Substitutions in a minibinder against a bacterial plasmid stabilization system protein

The target is a bacterial plasmid stabilization system protein: MSREVVWLPDAVTDLMRLRKFIQEKNPNAAKRAANKIKEGALTLMSNPESGRPVEGLSSFREILIPFGTGNYVLRYREENVTIAVVRVWHSKEERT

The starting binder is: NNISPEKIKEFLELAIELLKLIKTGPEYSYAQARVVAEVVAKEFGVDEKDIDAYVDYVLSILN

All structures and binding effects here come from computation, not experiment.

The binder's loop residue T24 hydrogen-bonds to the backbone of target V5 and touches V5, L42 and M45. If I introduce T24L, does predicted binding go down? Yes, it drops, so T24 stays. Leucine keeps those neighbours and adds target A41, but has no hydroxyl for the hydrogen bond, which probably matters more than the extra packing.

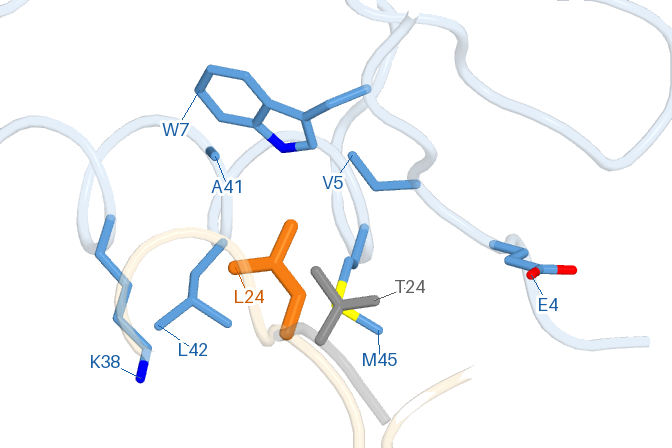
T24L near target V5, L42 and M45, with the old side chain gray, the new one orange and target residues blue. Each close-up shows one of several predicted models, with close polar atoms joined by dashes; the text counts only contacts that most of the models share.

Binder L14 rests on target M16 and R19, binder L21 on target L15 and A34, and binder Q32 touches target V6 while hydrogen-bonding to W7's backbone. What verdict would you give L14K+L21A+Q32M? Very unfavourable; predicted binding falls sharply. The variant cannot be placed reliably on the target, so contacts cannot explain the loss.

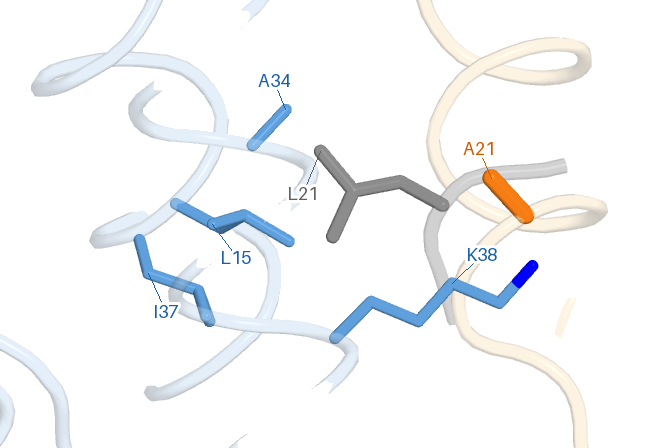
L21A beside target L15 and A34.

Binder L21, in the first helix, meets target L15 and A34. Does L21V leave binding unchanged? No, predicted binding goes up, and this becomes the best design so far. Valine touches only target L15, while binder K23 gains a backbone hydrogen bond to target K38. The shorter side chain may let the neighbouring loop settle closer.

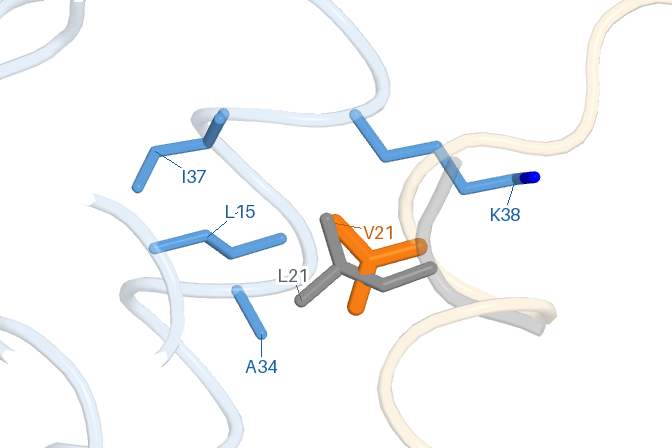
L21V with target L15, A34 and K38.

Binder L14 and E43 both touch target M16, and binder I22 leans on target W7. Does L14W+I22W+E43M help or hurt? It hurts predicted binding badly. No dependable bound arrangement emerges; two bulky tryptophans may crowd the interface, but neither can be singled out.

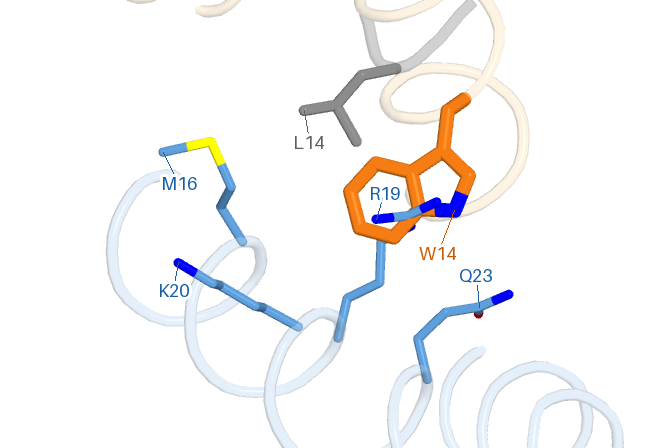
L14W, overlaid on the earlier design's pose, near target M16 and R19.

Binder L14 covers target M16 and R19, while binder K23 and T24 hydrogen-bond to target K38 and V5. Claim: L14Q+K23E+T24E binds better than the best design so far. Agree or disagree? Disagree; it is predicted to bind far worse. Binder E23 keeps the backbone bond, but Q14 only grazes the target, and E24 loses its hydrogen bond and touches just target L42. Polar replacements at 14 and 24 probably suit these greasy spots poorly.

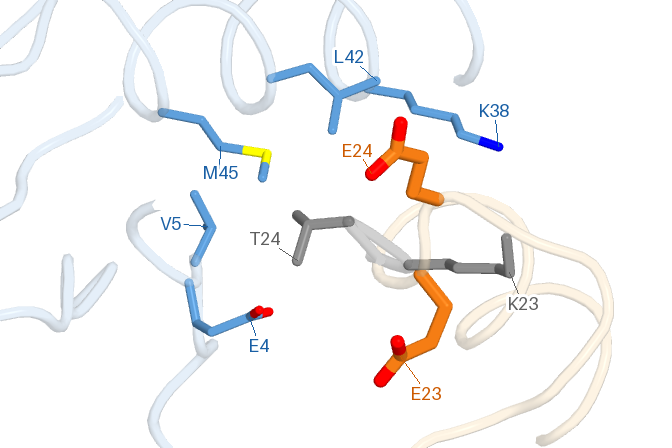
K23E+T24E near target V5, K38 and L42.

On the second helix, binder V39 contacts target P9, V12 and T13; binder E43 touches target M16, which binder V40 just brushes. If I introduce V39M+V40M+E43I, does predicted binding go down? Yes, steeply. Binder M40 and I43 both meet target M16, but M39 loses target T13 and binder K23 loses its backbone bond. The longer methionines may disturb how the helix sits.

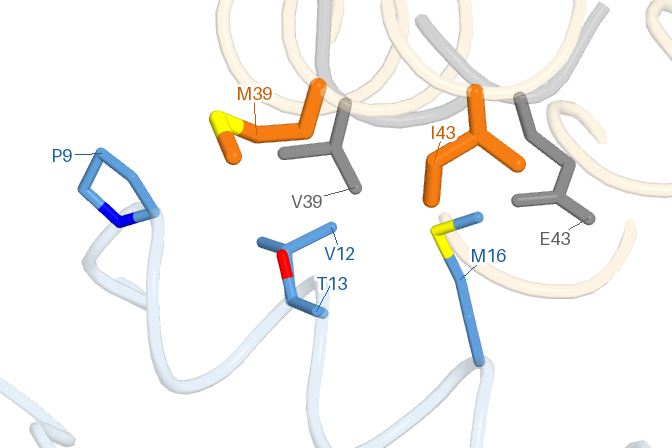
V39M+E43I facing target P9, V12, T13 and M16.

Binder K7 and A31 make no lasting target contact, whereas T24 bonds to the backbone of target V5. What is your verdict on K7R+T24S+A31L? Favourable; predicted binding rises, and all three carry forward. Serine keeps the bond and touches target V5 and M45, though no longer L42. Binder R7 and L31 stay off the interface. A small hydroxyl side chain seems sufficient at 24, but this round cannot assign the credit.

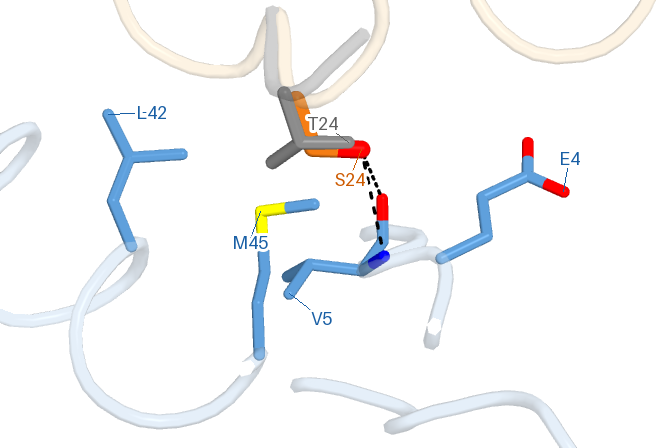
T24S beside target V5, L42 and M45.

Binder K23 hydrogen-bonds through its backbone to target K38. Does K23R leave binding unchanged? Yes, the prediction is about the same, and lysine stays. Arginine puts its positive charge near that of target K38 but keeps the bond, which needs no particular side chain.

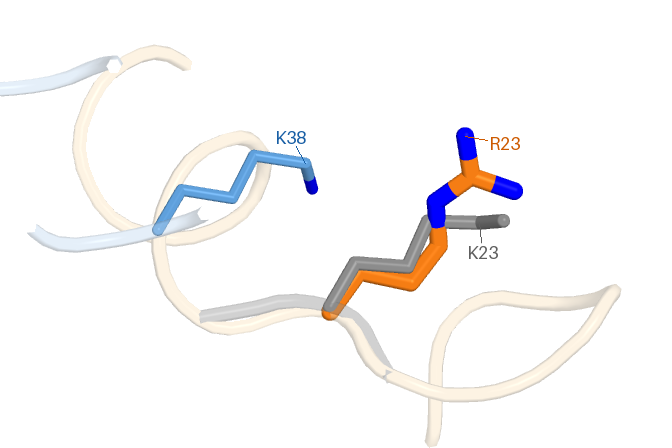
K23R next to target K38.

The binder's loop residue Y28 has no regular partner on the target. Does Y28V help or hurt? Neither, by prediction, so it is not kept. Valine also lacks a partner. Elsewhere, binder I22 and Q32 gain packing against target L15 and W7, while binder E43 loses a salt bridge to target K20; these shifts may cancel.

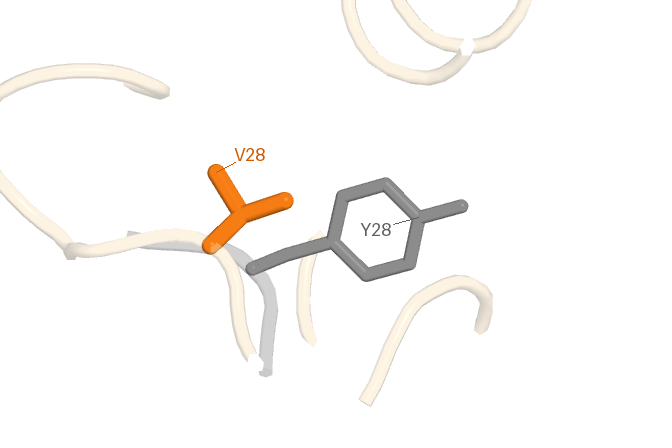
Y28V, with no target residue close enough to draw.

Binder I22 touches target W7, while binder Y28 and A37 lie outside the interface. Claim: I22T+Y28V+A37V improves on the best design so far. Agree or disagree? Agree; it is predicted to bind better, and all three are kept. Threonine still meets target W7, binder Q32 shifts its packing from target V6 to W7, and binder K23 loses its backbone bond. Since Y28V alone is neutral, the other substitutions probably contribute, though the contacts do not show how.

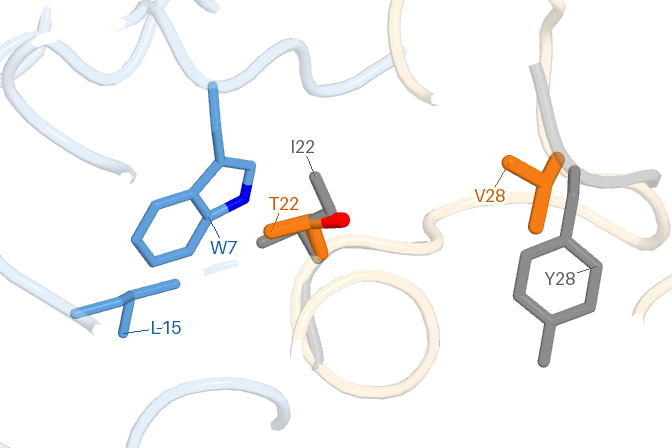
I22T+Y28V with target W7 and L15.

Binder S24 bonds to the backbone of target V5 and touches V5 and M45. If I introduce S24Y, does predicted binding go down? Yes, by a lot. Tyrosine lies against target V5, L42 and M45, but the hydrogen bond is gone. Its hydroxyl probably sits too far out to replace serine's.

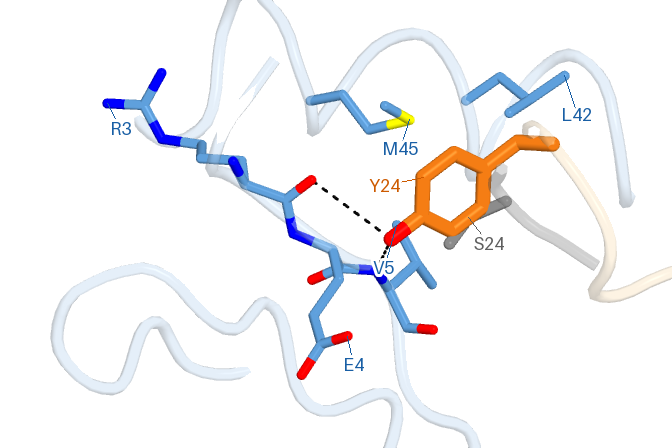
S24Y near target V5, L42 and M45.

Binder L18 lies against target L15 and M16, binder V35 against target P9, and binder V39 now against target P9, V12, T13 and M16. How would you judge L18V+V35L+V39Y? Very unfavourable; modelled binding falls far. Binder L35 adds target L8 and V12, but V18 scarcely reaches its partners and Y39 keeps only target P9. Lost packing at 18 and 39 likely outweighs the gains.

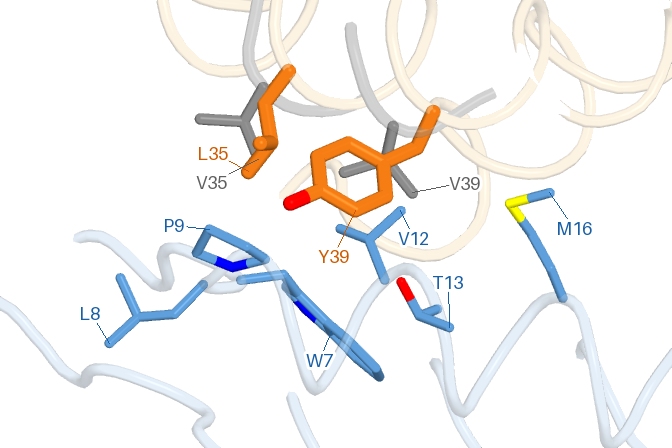
V35L+V39Y with target L8, P9, V12 and T13.

Binder E17 forms a salt bridge with target R19, binder K20 bonds through its backbone to target K38, and binder V39 sits on the target helix running from P9 to M16. Does E17W+K20R+V39K leave binding unchanged? No, predicted binding goes down. Arginine keeps the backbone bond, tryptophan touches target R19 and A34 without a salt bridge, and lysine gives up target T13 and M16. Either loss could be responsible.

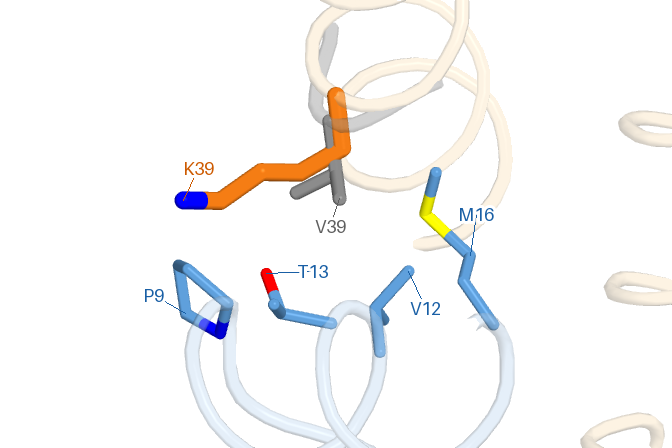
V39K facing target P9, V12, T13 and M16.

Binder V21 touches target L15, binder S24 bonds to target V5, and binder V39 nestles around target V12. Does V21W+S24Y+V39L help or hurt? It hurts predicted binding greatly. Tryptophan adds target R19 and A34, but tyrosine moves to target K38 and L42 without the hydrogen bond, and leucine retains only target V12. S24Y, harmful alone, may be enough to explain this.

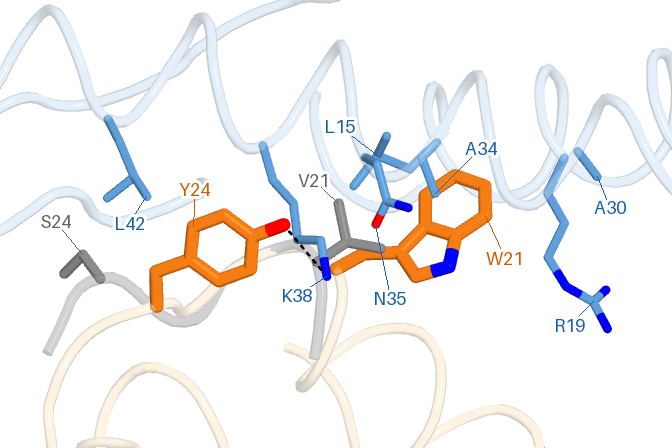
V21W+S24Y among target L15, R19, A34, K38 and L42.

Binder L14 contacts target M16 and R19, binder T22 target W7, and binder E43 target M16. Claim: L14I+T22N+E43H beats the best design so far. Agree or disagree? Disagree; it is expected to bind far worse. Asparagine and histidine keep their predecessors' partners, while isoleucine loses target M16. That may contribute, but the contacts hardly explain so large a drop.

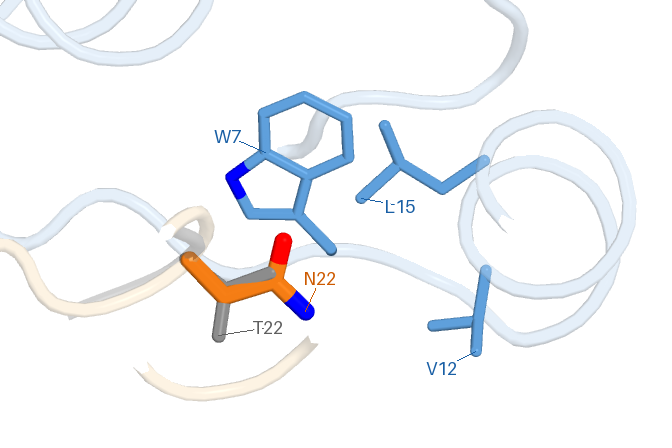
T22N near target W7, V12 and L15.

Binder K20 makes a backbone bond to target K38, binder T22 touches target W7, and binder E27 has no lasting contact. If I introduce K20L+T22V+E27K, does predicted binding go down? No, it holds steady, and the variant is not adopted. All three positions behave as before, and binder K23 regains its backbone bond. Valine presumably fits because it shares threonine's shape.

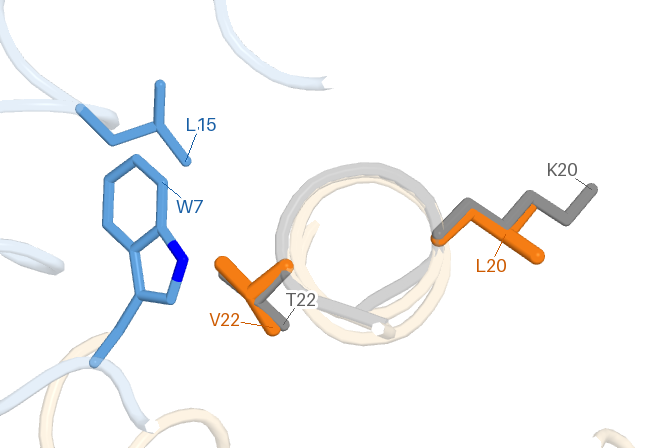
K20L+T22V with target W7 and L15.

Binder K23 now only skims target K38 and L42. What verdict would you give K23R in this setting? Neutral; predicted binding is flat, and lysine remains. Arginine makes equally faint contact, suggesting that neither side chain contributes much.

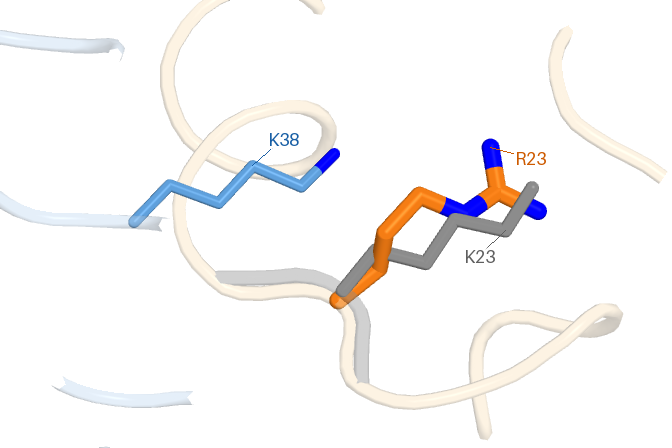
K23R beside target K38.

The best design overall carries K7R+L21V+I22T+T24S+Y28V+A31L+A37V and is predicted to bind far better than the start, with a confidently modelled interface: NNISPERIKEFLELAIELLKVTKSGPEVSYLQARVVVEVVAKEFGVDEKDIDAYVDYVLSILN

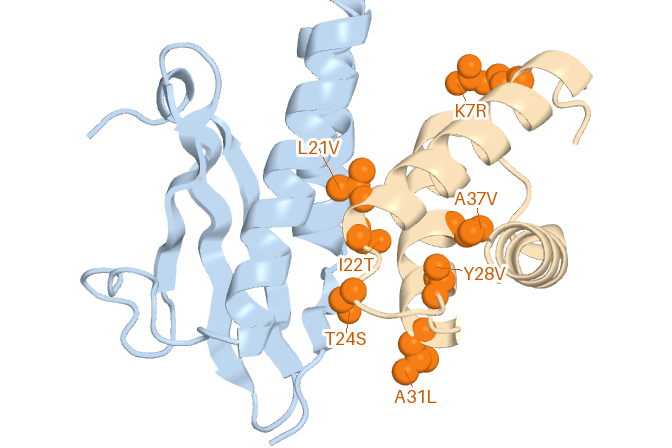
The final complex, with the target pale blue, the binder pale orange and side chains that differ from the start as orange spheres.

The predictions favour a binder that covers the target's hydrophobic patch with modest aliphatic side chains. On the first helix, binder L14, L18 and V21 together cover target L15, M16 and R19, and binder E17 pairs with R19's charge. On the second, valines at 35, 36, 39 and 40 line target P9, V12, T13 and M16. Target W7 takes a small branched residue at binder position 22, threonine or valine, and its backbone hydrogen-bonds to binder Q32.

The clearest preferences are valine over leucine at binder position 21, and serine or threonine at 24 to bond with the backbone of target V5. Binder positions 20 and 23, which bond through their backbones, appear more tolerant. The predictions argue against larger residues at 24 and, on the weaker evidence of combined substitutions, against replacing binder L14 or V39 or adding bulky aromatics to the interface.